Nanobody designs against the Mce-associated membrane protein of Actinomyces oris

The starting design is a nanobody whose three CDR loops sit across helices, strands and loops of the Actinomyces oris Mce-associated membrane protein. All structures and binding effects here are predictions from modelled interfaces, not measurements.

Target: MASIPKDLDAEQSQVIKAYVDYDRATWDAYRDMNGTTAVESVTTGDQYQAFKKVYDERAAAGQHVEGEASTAITSVQINPDRYSSTVTVCADETKVRLISQDGAQVPSDDLGHKISLAVSLIKNDQGWVVNYSSVESVDQC

Starting design: QVQLVESGGGLVQAGGSLRLSCAASGSFFRIFRMGWYRQAPGKQRELVAAISLNGKIEYADSVKGRFTLSRDNAKNTVYLQMNSLKPEDTAVYYCNVRSGVDYWGQGTQVTVSS

Numbering is sequential along each chain. In CDR1, binder Phe29 rests on target Tyr30, Ala50, Phe51 and Val54, while binder Arg30 forms a salt bridge with target Glu93. CDR2 lies against target Val135 and Val138. CDR3 meets target Asp110 and the helix carrying Lys53. Each design is compared with the baseline, the best design so far.

Two changes are made to the binder: p.Phe32Ile and p.Glu58Lys. The predicted outcome for binding is an improvement, and both enter the baseline. In CDR1, Ile32 keeps phenylalanine's contact with target Asp110 but loses Ile115, and binder Gly100 loses its backbone hydrogen bond to Asp110. Position 58 has no steady contact either way, so the contacts do not explain the gain.

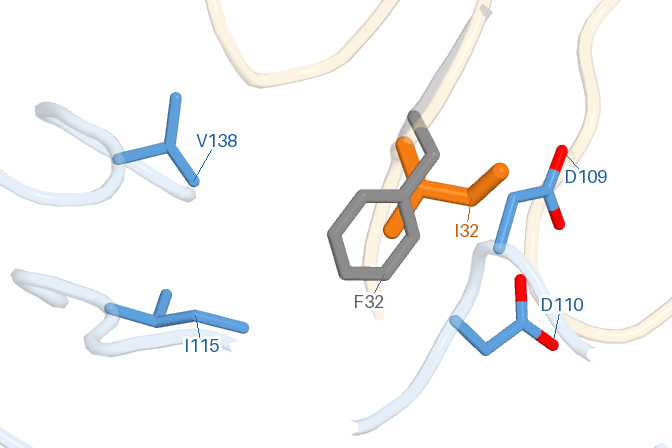
p.Phe32Ile near target Asp110 and Ile115, with the old side chain gray, the new one orange and target residues blue. In every panel, a dashed line is a polar contact in that particular model; some don't hold up in repeat predictions, and the text doesn't count them.

Our model estimates that p.Tyr103Arg diminishes binding, so the baseline stands. This CDR3 tyrosine lies against target Lys53. Arginine does too, but brings a positive charge close to the lysine's, and repulsion is the likely cost.

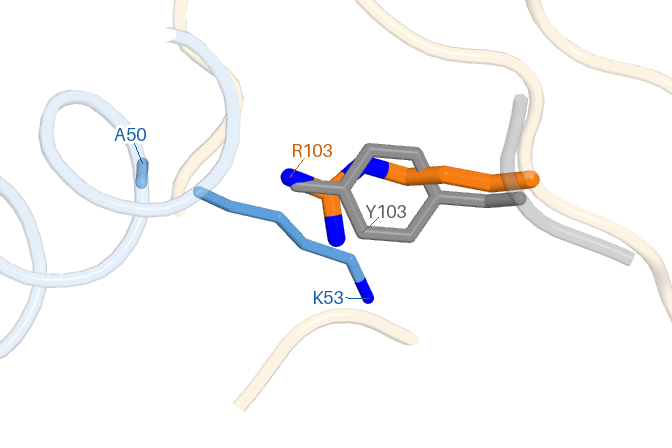
p.Tyr103Arg beside target Ala50 and Lys53.

With p.Asn54Asp, the binder is predicted to grip the target better, and the substitution is kept. This CDR2 residue trades a faint contact with target Val138 for one with His113, while binder Ile32 gains target Asp109. Such light contacts leave the reason uncertain.

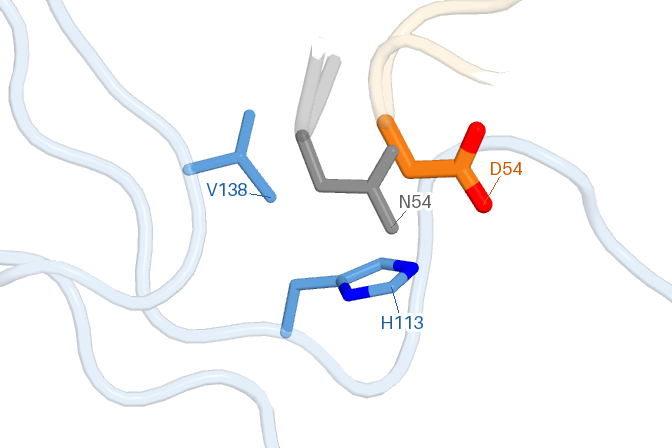
p.Asn54Asp near target His113 and Val138.

As a result of p.Phe28Asp, p.Arg30Trp and p.Gly100Asp, predicted affinity falls sharply, and the design is dropped. It cannot be placed on the target with confidence. Binder Phe28 and Gly100 had only glancing contacts, but Arg30 paired with target Glu93 and Asp110. Removing that positive charge while adding two negative ones plausibly suits this acidic site poorly.

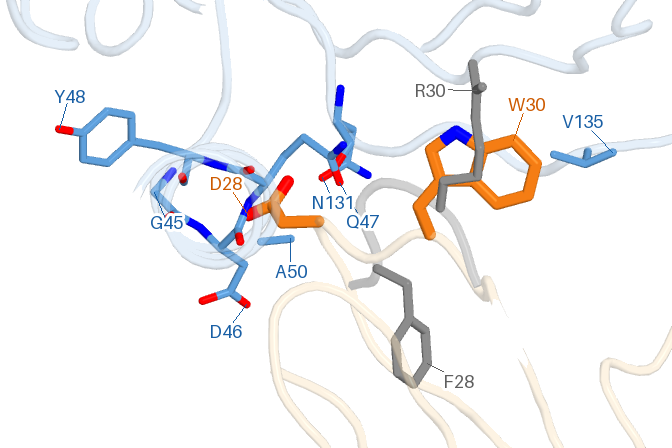
p.Arg30Trp and p.Phe28Asp laid onto the earlier pose, near target Asp46, Gln47 and Val135.

The binder next receives p.Arg30Ile and p.Ser99Asn. The predicted outcome is a large decline, again without a reliable pose, and neither is kept. Ser99 in CDR3 only grazed target Lys53 and Val54. Isoleucine cannot form arginine's salt bridges, making position 30 the likelier cause.

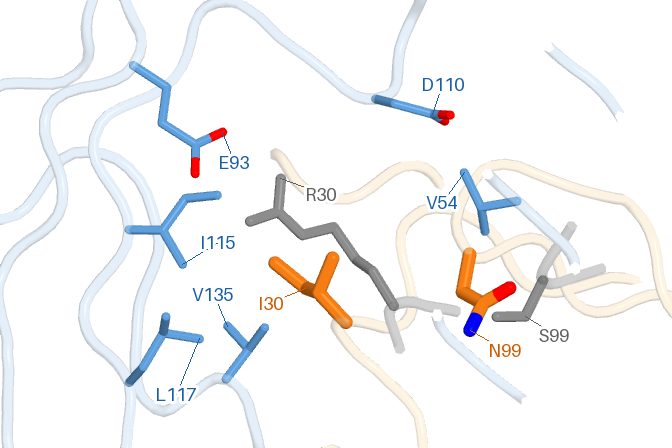
p.Arg30Ile and p.Ser99Asn with target Val54, Glu93 and Asp110.

Our model estimates that p.Phe29Tyr, p.Asp54Asn and p.Ser99Ala together boost binding, and this becomes the baseline. Binder Tyr29 keeps phenylalanine's four largely hydrophobic partners. The restored Asn54 touches target Val138 and makes a backbone hydrogen bond to Gln140, while Ala99 stays marginal. Binder Arg98 switches its salt bridge from target Glu57 to Asp110, and Gly100 regains its bond to Asp110. Better engagement of that loop may help, but no single substitution can be credited.

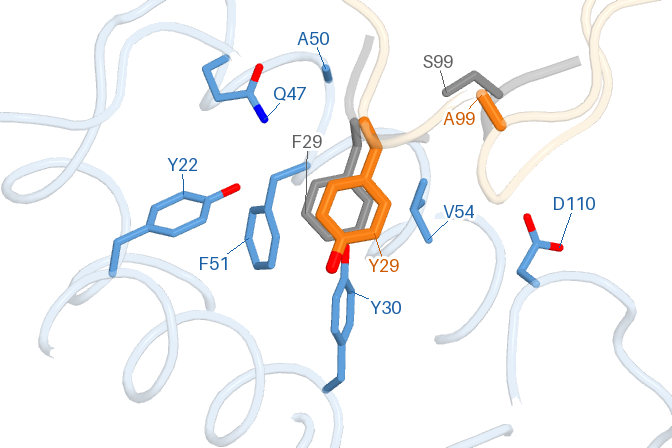
p.Phe29Tyr and p.Ser99Ala with target Tyr30, Phe51, Val54 and Asp110.

With p.Ser52Thr, the binder is expected to grip about the same, and the baseline keeps serine. Neither residue at this CDR2 position steadily touches the target, so the extra methyl group probably matters little.

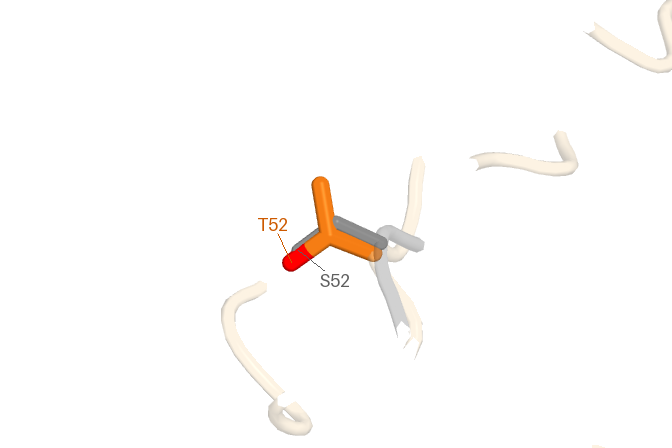
p.Ser52Thr, with no target residue close enough to draw.

As a result of p.Ile32Tyr, p.Lys58Glu and p.Ala99Ser, predicted affinity decreases greatly, leaving the baseline unchanged. Tyr32 keeps target Asp110 but loses Asp109. Binder Arg30 loses its hydrogen bond to the Asp110 backbone, and Arg98 stops packing on that residue. The other two positions make little or no contact, so the bulky ring may be disturbing the acidic loop.

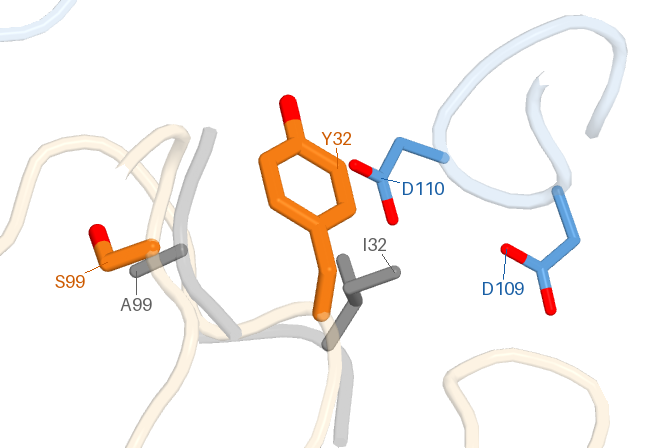
p.Ile32Tyr and p.Ala99Ser near target Asp109 and Asp110.

Another design combines p.Ile32Tyr with p.Gly100Leu. The modelled outcome for binding is a steep decline, and both are discarded. Leu100 presses on target Val54 and Asp110 in place of glycine's backbone hydrogen bond. Target Asp109 loses both its contact with position 32 and its salt bridge to binder Arg33, and Arg30 again loses its backbone bond. Either larger side chain could be crowding the loop.

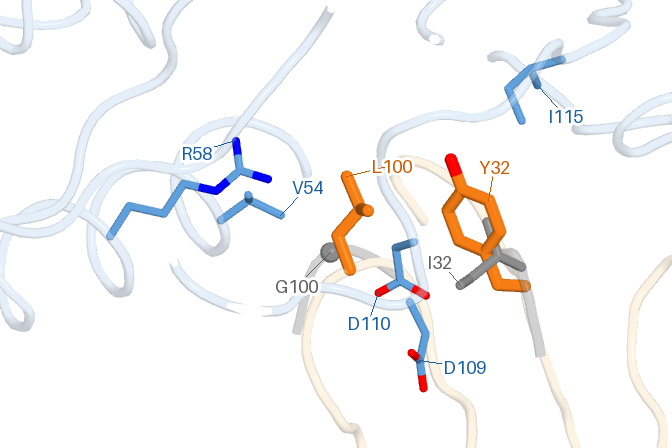
p.Ile32Tyr and p.Gly100Leu near target Val54, Asp109 and Asp110.

Our model estimates that p.Arg30Trp alone greatly diminishes binding, so arginine stays. It bridged to target Glu93, bonded to the Asp110 backbone and lay against Val135. With tryptophan, no dependable pose emerges, suggesting that hydrophobic bulk cannot replace a long, positively charged side chain here.

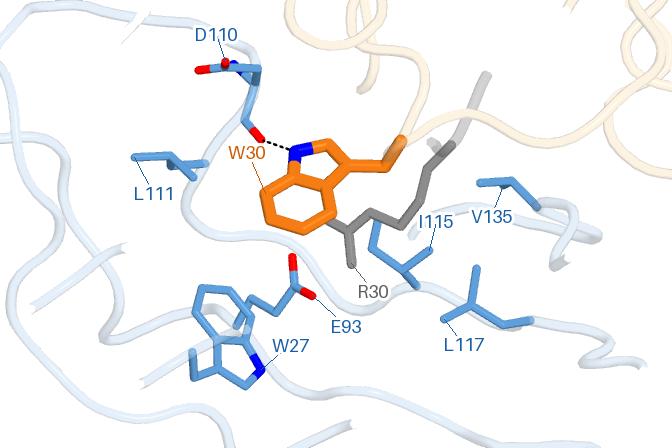
p.Arg30Trp among target Glu93, Asp110 and Val135.

With p.Gly100Asn, the binder is predicted to grip far worse, and glycine is retained. Its backbone bonded to target Asp110, whereas the variant has no trustworthy placement. This spot may lack room for a side chain, or need a backbone shape that favors glycine.

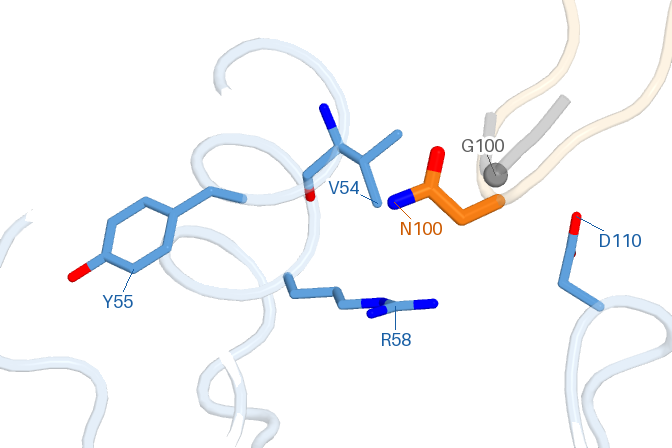
p.Gly100Asn laid onto the earlier pose, near target Val54, Arg58 and Asp110.

As a result of p.Gly100Val, computed affinity drops steeply, and the baseline stands. Again an uncertain pose replaces the one bonded to target Asp110. Polar and hydrophobic replacements both fare badly, pointing to size or backbone geometry.

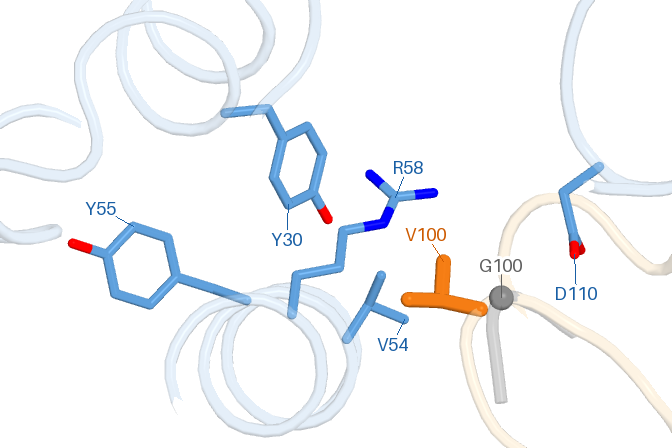
p.Gly100Val laid onto the earlier pose, near target Val54, Tyr55 and Asp110.

Three changes are made to the binder: p.Ile31Thr, p.Arg33Lys and p.Val101Ile. The predicted outcome is a decline, and none is kept. Each preserves its contacts: Thr31 brushes target Val135, Lys33 pairs with Asp109, and Ile101 lies on Lys53, Val54 and Glu57. Binder Arg30 loses its bond to the Asp110 backbone, which may contribute.

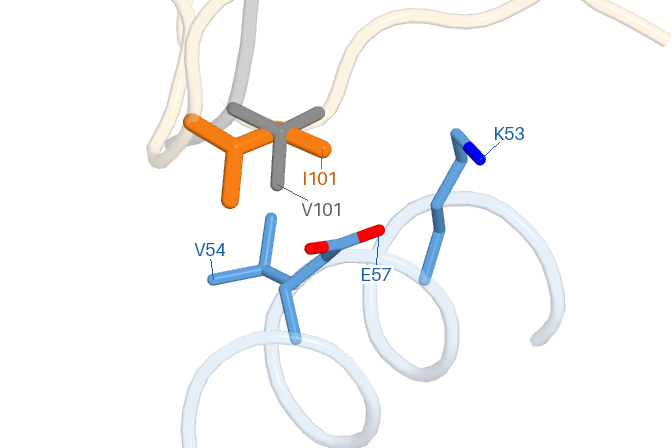
p.Val101Ile against target Lys53, Val54 and Glu57.

Our model estimates that p.Ile31Tyr strongly diminishes binding, so isoleucine remains. Both residues at this CDR1 position only skim target Val135. Neighboring Arg30 loses the same backbone bond, hinting at a shift in CDR1, but the contacts hardly explain so large an effect.

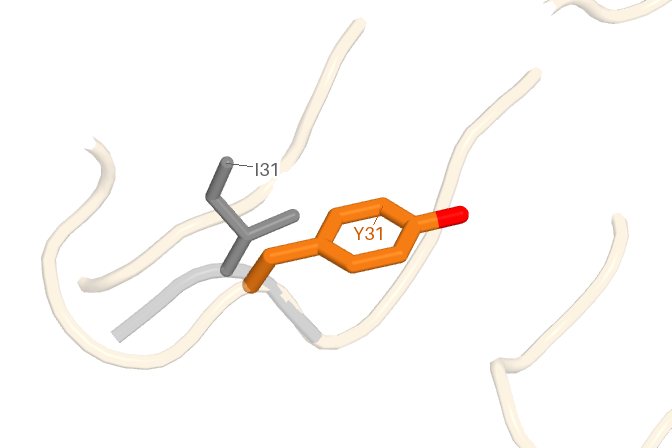
p.Ile31Tyr, with no target residue close enough to draw.

With p.Leu53Val, the binder is predicted to grip much better, and this becomes the baseline. The CDR2 valine keeps leucine's contact with target Val135 and adds Ser137. A shorter, branched side chain may let the loop settle closer to this strand.

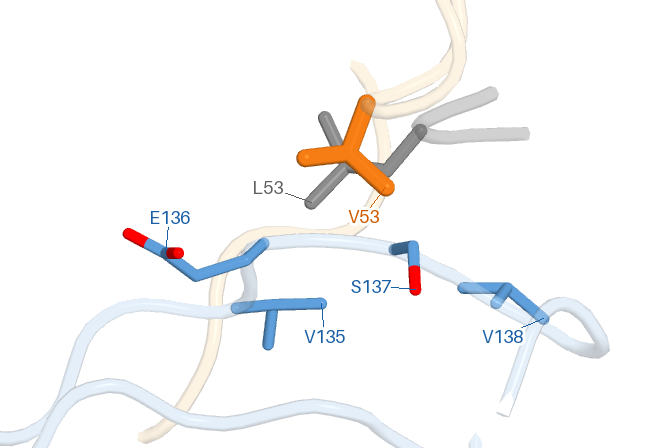
p.Leu53Val against the target strand from Val135 to Val138.

As a result of p.Ser27Pro, p.Arg33Tyr and p.Val101Ile, predicted affinity decreases, and the design is set aside. Pro27 and Ile101 keep their partners, but Tyr33 merely touches target Asp109 where arginine formed a salt bridge. Binder Arg98 moves from target Asp110 to Asp109, and Tyr29 loses target Phe51. New contacts from binder Ile32 to target Val135 and Val138 apparently do not compensate.

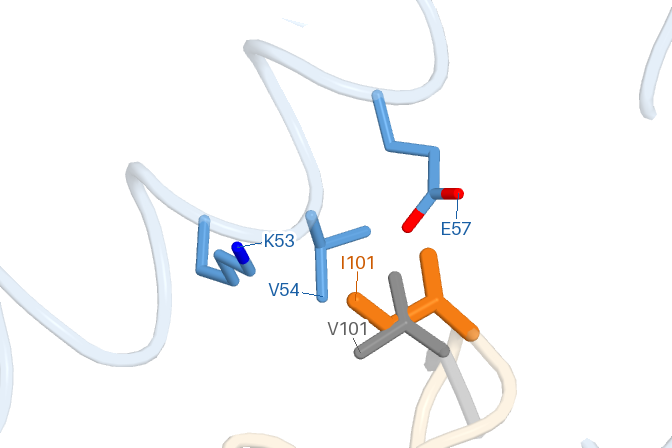
p.Val101Ile beside target Lys53, Val54 and Glu57.

The best design overall carries p.Phe29Tyr, p.Phe32Ile, p.Leu53Val, p.Glu58Lys and p.Ser99Ala. It has a confidently modelled interface and is predicted to bind far better than the start.

Final design: QVQLVESGGGLVQAGGSLRLSCAASGSFYRIIRMGWYRQAPGKQRELVAAISVNGKIKYADSVKGRFTLSRDNAKNTVYLQMNSLKPEDTAVYYCNVRAGVDYWGQGTQVTVSS

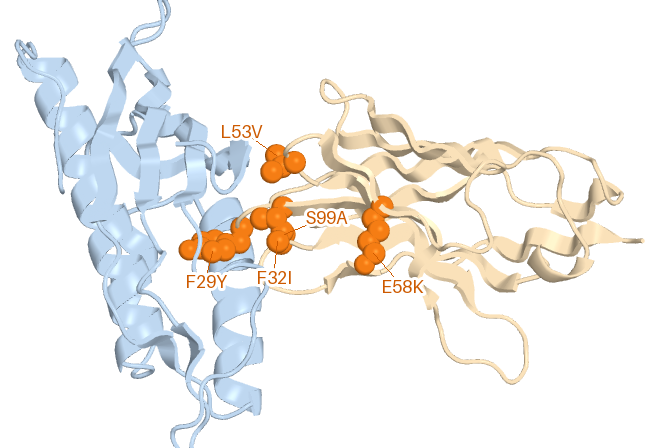
The final complex, with the target pale blue, the binder pale orange and side chains that differ from the start as orange spheres.

The predictions favor a binder that meets target Glu93, Asp109 and Asp110 with positive charge, supplied by Arg30, Arg33 and Arg98, and keeps Gly100 for its backbone bond to Asp110. They favor an aromatic ring at binder position 29 against target Tyr30, Ala50, Phe51 and Val54, and a compact valine at 53 against target Val135 and Ser137. Isoleucine at 32 and valine at 101 also appear suitable, though neither was tested alone. The changes to avoid are hydrophobic replacements for binder Arg30, a side chain at 100, tyrosine at 31 and probably 32, and positive charge at 103 beside target Lys53.